Interviewer: The site on DNA ligase D-like protein, a predicted 3'-phosphoesterase from Motilibacter peucedani, mixes greasy and positively charged side chains on its strands, beside a loop bearing two aspartates. How can a 65-residue helical minibinder satisfy such different chemistry?

The target is: MVTDDRPAFVLHDHRKPRPHFDLRLEEDGVLRSWAVPRGLPEATGQNRLAVAVPDHDLDHLTYTDADKSIADIGWWEEESRTDKRLVFVLHGVRGPVRYALIRTDRDWLLHRTKSQP

The starting binder is: SREEFLRALAEFLREFSDLFSDEQARAMRRFAPRFARTHPLRGMSGREMLNAFLRYLAETDEALQ

Predicted complex (target, then binder):
């Protein structure tokens, strides 16, 4: 039996030690993860720092505690990928938003694209 | 060197020109020499200096306005 389940994503809102966000994308049985200290970009063309962190197990998709809550959750889809650029759409609670993760060297920029679905 | 840094920035902006407005790109080019003068970049490759610069801009939000 073949399923059509889309890969999941979660955006965690962490309060400790300082407020920040974690973006997690399901891929290859793990959650690829970036810390995004200032959260996802909200304005067209805005860029935010994204710092790659270790993969997490899939049970983290729904994990919460007193200092960690789910700010957004849903599924994601890849539009394109190179070694320096991942273009994708997050299908979260408020509908689809397209982003790019752009590798600068050790870090990334998380960009909200002008063209939106 | 500073020249390597500015070359790396130019290449980056060209490669990702669809992701930055003209205003953002101009601001980044304007701020880069200032950043190089005021931050210790000795021993860094041009790409390492570019990463440090973009991290600085993203954290301070200076060139993105």
């Amino acid at each position: 039996m073949v399923t059509d389940d889309r890969p999941a994503f979660v955006l965690h809102d962490h309060r400790k030690p300082r407020p920040h966000f974690d973006l997690r994308l399901e891929e290859d049985g793990v959650l690829r993860s970036w810390a995004v200290p200032r959260g996802l970009p909200e304005a067209t063309g805005q860029n935010r720092l994204a710092v790659a962190v270790p993969d997490h197990d899939l049970d983290h998709l729904t994990y919460t505690d007193a200092d960690k809550s789910i700010a957004d959750i849903g599924w994601w889809e890849e539009e394109s990928r190179t070694d320096k650029r991942l273009v994708f759409v997050l299908h979260g609670v408020r509908g689809p938003v397209r982003y790019a993760l752009i590798r600068t060297d050790r870090d990334w920029l998380l960009h909200r694209t002008k063209s939106q679905p | 060197s500073r020249e390597e840094f500015l070359r790396a920035l130019a290449e980056f902006l060209r490669e990702f020109s669809d992701l930055f407005s003209d205003e953002q790109a101009r601001a980044m080019r304007r701020f880069a020499p200032r950043f190089a003068r005021t931050h210790p970049l000795r021993g860094m490759s041009g790409r390492e200096m570019l990463n440090a610069f973009l991290r600085y801009l993203a954290e301070t939000d200076e060139a993105l306005q």

Designer: All structures and binding effects here are computed, with nothing measured. Each mutant is built on the template, the best design so far.

Interviewer: What comes of changing binder glutamate 23 to glycine, asparagine 51 to aspartate and tyrosine 56 to alanine?

Designer: The mutant is predicted to weaken binding. Of these, only Asn51 has steady contacts, hydrogen bonding to target Thr104, Asp105 and Asp107. Aspartate may be repelled there, but no reliable pose emerges.

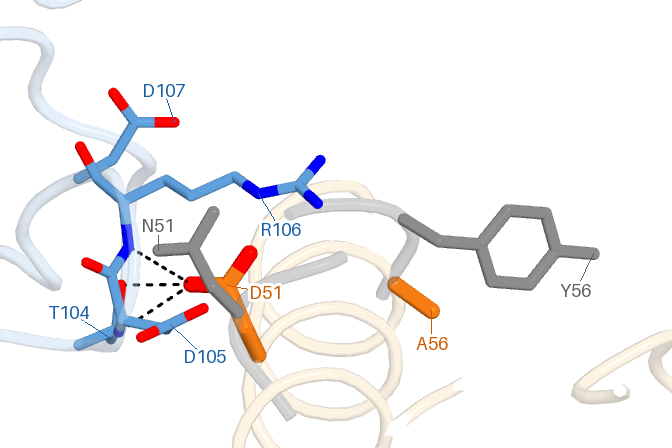
Asparagine 51 to aspartate and tyrosine 56 to alanine near target Thr104 to Asp107, with old side chains gray, new ones orange and target residues blue. Each close-up shows one of several predicted models, with close polar atoms joined by dashes; some don't hold up in repeat predictions, and the text doesn't count them.

Interviewer: And asparagine 51 to aspartate, arginine 55 to histidine and alanine 58 to leucine?

Designer: They are expected to hurt badly. In the template, Arg55 forms a salt bridge with target Asp107, and both Arg55 and Ala58 rest against target Leu49. Histidine probably forfeits that bridge, though the mutant's placement is uncertain.

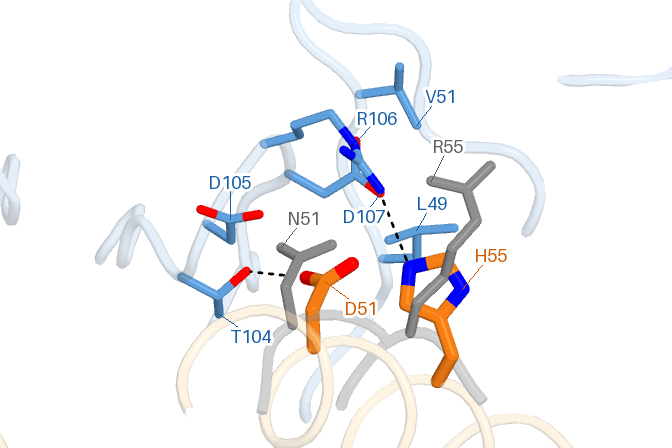
Asparagine 51 to aspartate and arginine 55 to histidine, near target Leu49, Asp105 and Asp107.

Interviewer: What about glutamate 48 to glutamine alone?

Designer: That is predicted to weaken binding. Glu48 only grazes target Asp105, and glutamine makes no steady contact. The cost may be indirect, since binder Asn51 loses its hydrogen bonds to target Asp107.

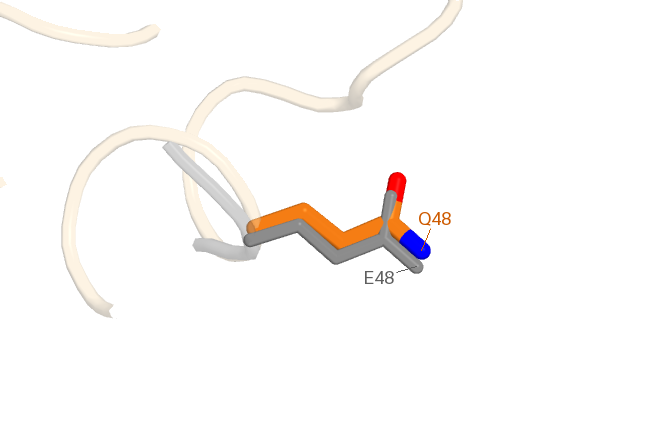
Glutamate 48 to glutamine, with the old binder laid onto the new pose.

Interviewer: Phenylalanine 12 to isoleucine, phenylalanine 20 to isoleucine and aspartate 61 to proline?

Designer: Binding is predicted to weaken greatly. The template's Phe12 lies against target Ile102 and Thr104, and its Phe20 against target Leu109. Smaller, branched side chains may cover that surface poorly, but there is no dependable pose, and proline could contribute.

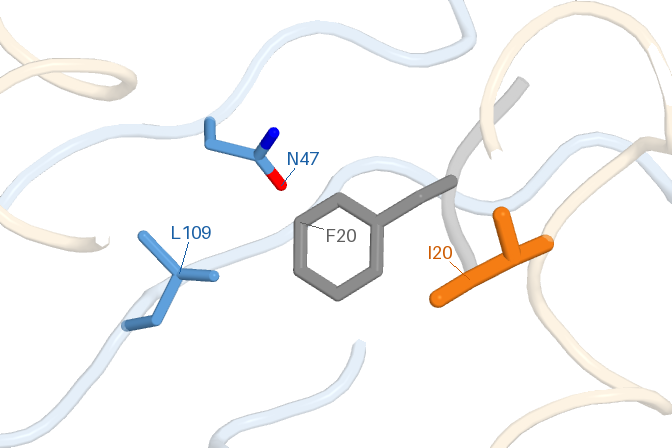
Phenylalanine 20 to isoleucine, near target Asn47 and Leu109.

Interviewer: What does asparagine 51 to aspartate do by itself?

Designer: It is expected to hurt. Aspartate still hydrogen bonds to target Thr104 and the loop backbone, but loses every contact with target Asp107. I infer that this acidic loop prefers a neutral amide, which can donate hydrogen bonds, to another negative charge.

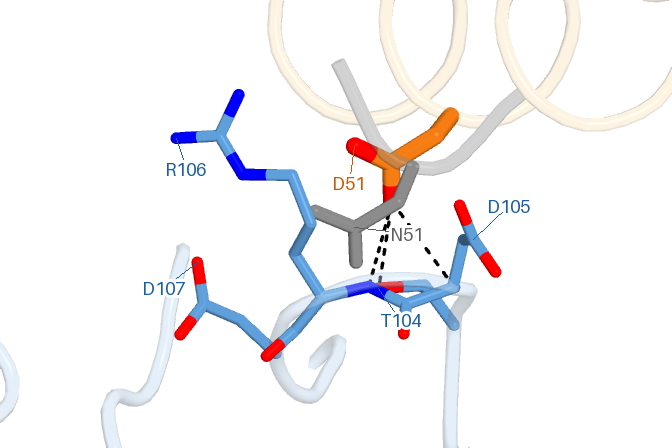
Asparagine 51 to aspartate, beside target Thr104 to Asp107.

Interviewer: Take glutamate 48 to leucine, alanine 58 to isoleucine and aspartate 61 to asparagine.

Designer: Together they are predicted to weaken binding. Leu48 reaches target Arg106, Ile58 touches target Arg48 and Leu109 as well as Leu49, and position 61 still skims target Arg38. The added contacts don't explain the loss.

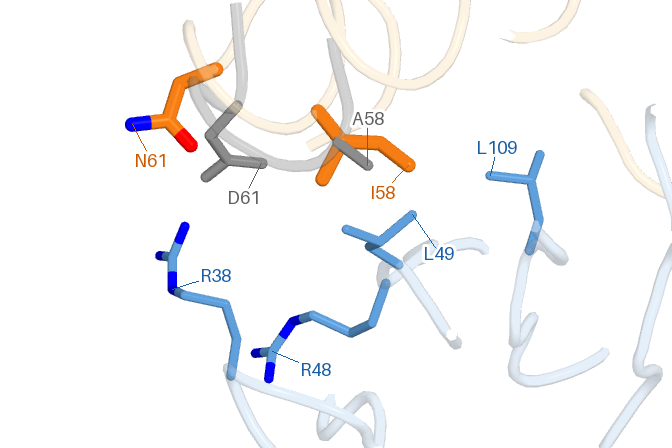
Alanine 58 to isoleucine and aspartate 61 to asparagine, near target Arg38, Arg48, Leu49 and Leu109.

Interviewer: How about aspartate 18 to arginine, alanine 58 to lysine and leucine 64 to isoleucine?

Designer: This set is expected to hurt severely. Binder Asp18 pairs with target Arg85, so arginine would turn attraction into repulsion, while Lys58 would sit near target Arg48. Without a trustworthy pose, both explanations remain inferences.

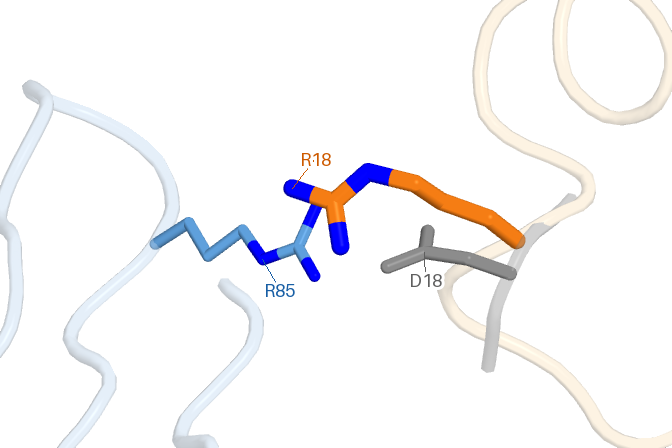
Aspartate 18 to arginine near target Arg85, with the mutant laid onto the template's pose.

Interviewer: Arginine 47 to lysine, methionine 49 to glutamate and glutamate 59 to glutamine?

Designer: Those are predicted to weaken binding. Template Arg47 hydrogen bonds to the backbone of target Thr104, Glu59 contacts target Arg38 and Leu49, and binder Met49 has no steady partner. The mutant cannot be placed reliably, leaving the cause open.

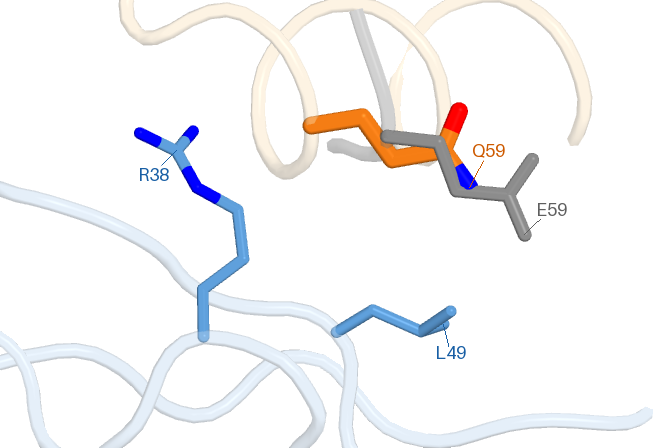
Glutamate 59 to glutamine, near target Arg38 and Leu49.

Interviewer: And arginine 47 to glutamate with asparagine 51 to aspartate and tyrosine 56 to alanine?

Designer: The combination is expected to hurt greatly. Two binder residues that hydrogen bond to the target's acidic loop become acids themselves. Repulsion is plausible, although the new contacts are unresolved.

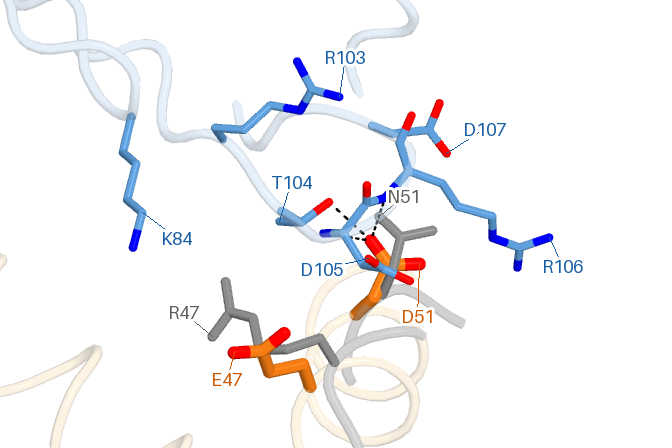
Asparagine 51 to aspartate and arginine 47 to glutamate, near target Lys84, Asp105 and Asp107.

Interviewer: What about phenylalanine 16 to histidine, glutamate 48 to glutamine and threonine 60 to serine?

Designer: This mutant is predicted to strengthen binding and becomes the template. Phe16 leans on target Arg85 and Ile102; histidine keeps the Ile102 contact and hydrogen bonds to Arg85. A polar ring may suit this border between grease and charge. Gln48, unfavorable alone, has no steady contact, and Ser60 only brushes target Arg38. The pose also shifts, breaking binder Glu15's salt bridge to target Lys84, so no single replacement earns the credit.

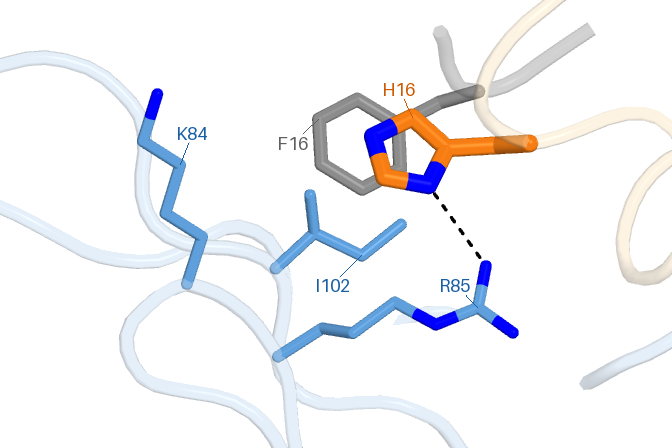
Phenylalanine 16 to histidine, near target Lys84, Arg85 and Ile102.

Interviewer: Then histidine 16 to arginine, serine 17 to histidine and serine 60 to threonine?

Designer: They are predicted to weaken binding sharply. Arginine would put a positive charge beside target Arg85, and replacing Ser17 might disturb its backbone hydrogen bond to target Lys114. No convincing pose settles the matter.

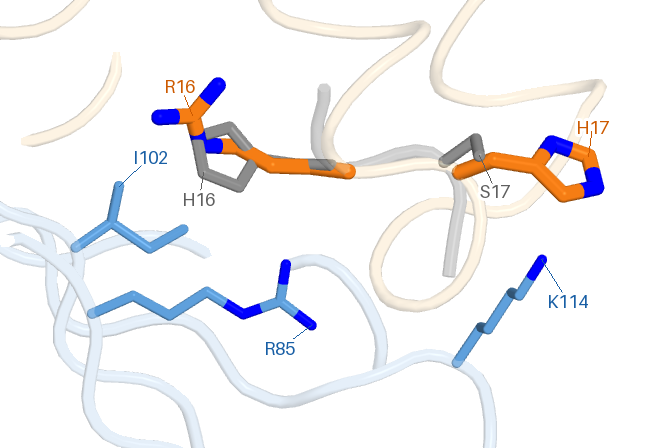
Histidine 16 to arginine and serine 17 to histidine, near target Arg85, Ile102 and Lys114.

Interviewer: What does alanine 58 to glycine do?

Designer: It is expected to help, and joins the template. Alanine sits against target Asn47, Arg48 and Leu49, whereas glycine makes a backbone-to-backbone hydrogen bond with Leu49. Removing the methyl probably lets the helix approach the strand. That fits the setbacks with leucine, isoleucine and lysine here, though each came with other replacements.

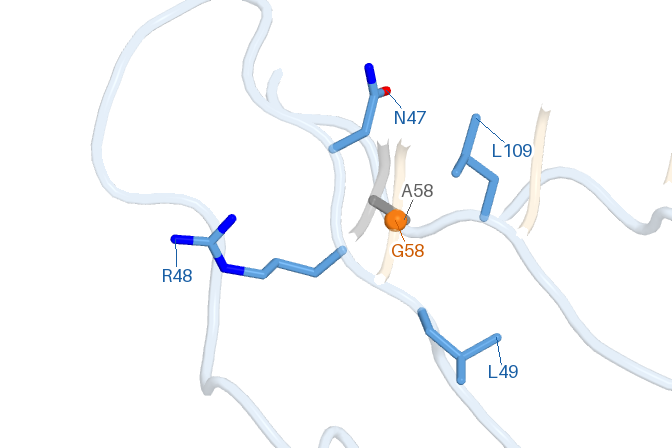
Alanine 58 to glycine, near target Asn47, Arg48 and Leu49.

Interviewer: Glutamate 23 to glycine, arginine 47 to lysine and alanine 63 to valine?

Designer: Binding is predicted to strengthen, so all three carry forward. Positions 23 and 47 have no steady contact before or after, Val63 just reaches target Gln46, and binder Gln24 loses its hydrogen bond to target Gly45. These contacts leave the gain unexplained.

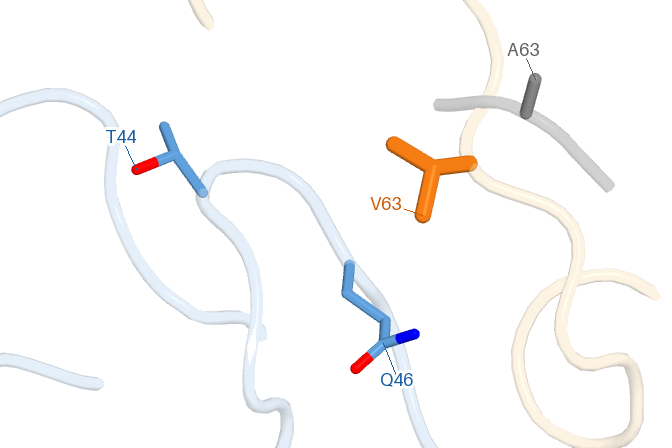
Alanine 63 to valine, near target Thr44 and Gln46.

Interviewer: Consider leucine 19 to glutamine, leucine 57 to phenylalanine and glutamate 59 to arginine.

Designer: That mutant is expected to hurt badly. Template Leu19 nestles among target Arg85, Val87, Ala100 and Ile102, a largely greasy patch that probably suits glutamine poorly. Glu59's contact with target Leu49 may also suffer, but the pose is uncertain.

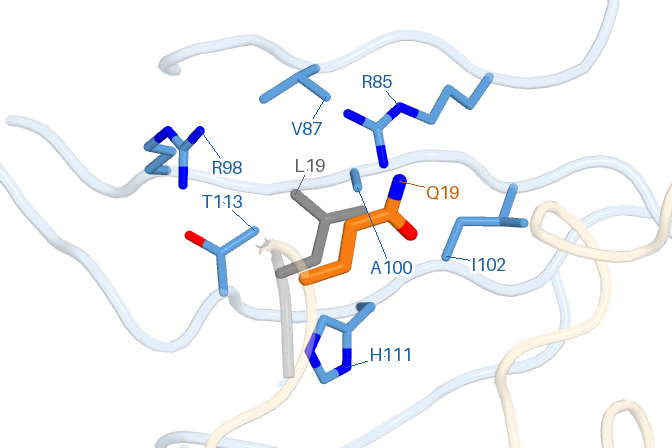
Leucine 19 to glutamine near target Val87, Ala100 and Ile102, with the mutant laid onto the template's pose.

Interviewer: Phenylalanine 12 to tyrosine, leucine 19 to alanine and aspartate 61 to glutamate?

Designer: These are predicted to weaken binding greatly. Alanine would underfill the same patch, tyrosine adds a hydroxyl near target Ile102, and glutamate could strain the salt bridge Asp61 now makes with target Arg38. With no reliable pose, these are only possibilities.

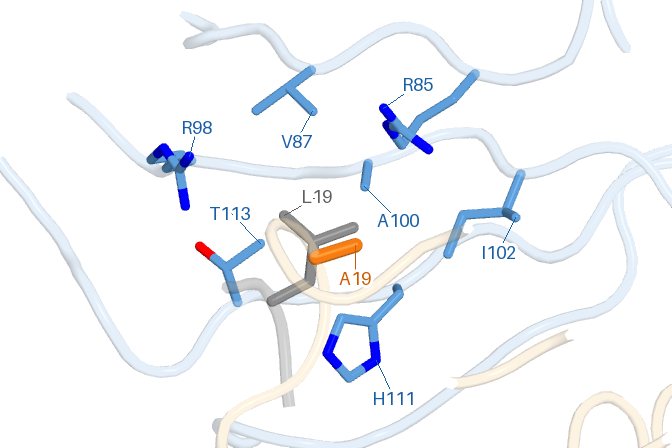
Leucine 19 to alanine, near target Val87, Ala100 and Ile102.

Interviewer: And phenylalanine 12 to leucine, leucine 19 to glutamate and leucine 54 to alanine?

Designer: They are expected to hurt severely. Glu19 gains a salt bridge to target Arg98 but gives up Val87, Ala100 and Ile102. Binder positions 12 and 54 now merely graze target Ile102 and Thr104, respectively, and Gly58 loses its hydrogen bond. An ion pair apparently cannot repay so much lost packing.

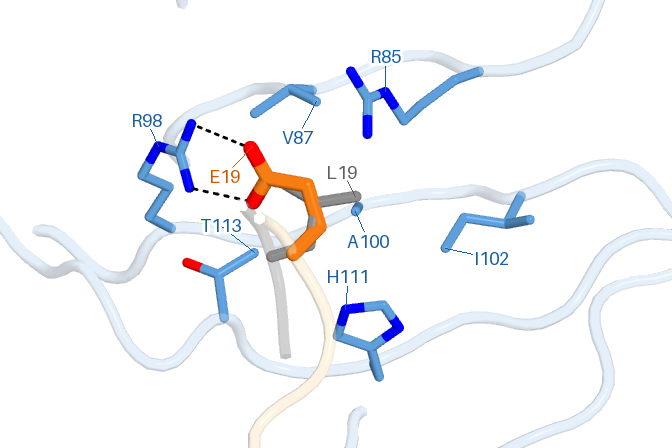
Leucine 19 to glutamate, near target Arg85, Arg98 and Ile102.

Interviewer: What about phenylalanine 5 to leucine?

Designer: It is predicted to weaken binding. Neither residue touches the target steadily, so contacts offer no explanation. Perhaps the ring supports the binder's own fold.

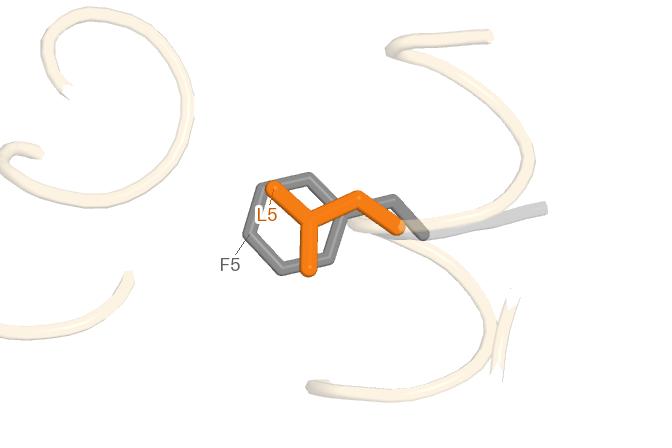
Phenylalanine 5 to leucine, with no target residue close enough to draw.

Interviewer: Which design comes out best?

Designer: The current template, predicted to bind far better than the start. It carries His16, Gly23, Lys47, Gln48, Gly58, Ser60 and Val63.

Its sequence is: SREEFLRALAEFLREHSDLFSDGQARAMRRFAPRFARTHPLRGMSGKQMLNAFLRYLGESDEVLQ

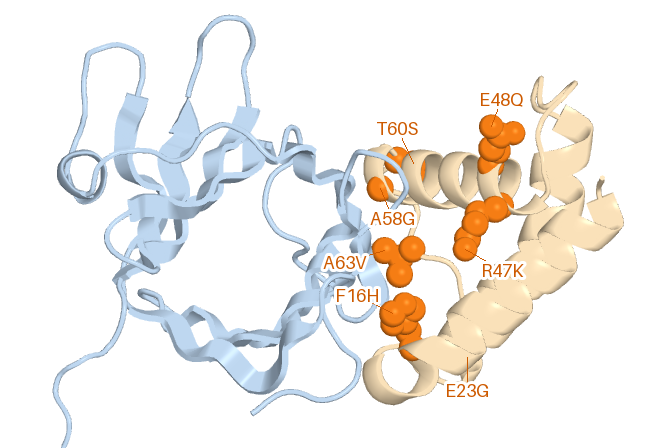
The final complex, target pale blue and binder pale orange, with side chains that differ from the start as orange spheres.

Interviewer: So what does this target want from a binder?

Designer: The predictions favor a hydrophobic center: binder Phe12, Leu19 and Phe20 around target Ile102, and Leu54 against target Thr104. At its edge, they favor His16 and an acidic Asp18 facing target Arg85, with salt bridges from Arg55 to target Asp105 and from Asp61 to target Arg38. Single replacements support a neutral Asn51 beside the acidic loop, a tiny Gly58 against target Leu49, and keeping Phe5.

They disfavor an acid at binder position 51. On the less direct evidence of combined replacements, they also disfavor positive charge at 16 or 18, bulk at 58, a small or polar residue at 19, and replacing the phenylalanines at 12 and 20.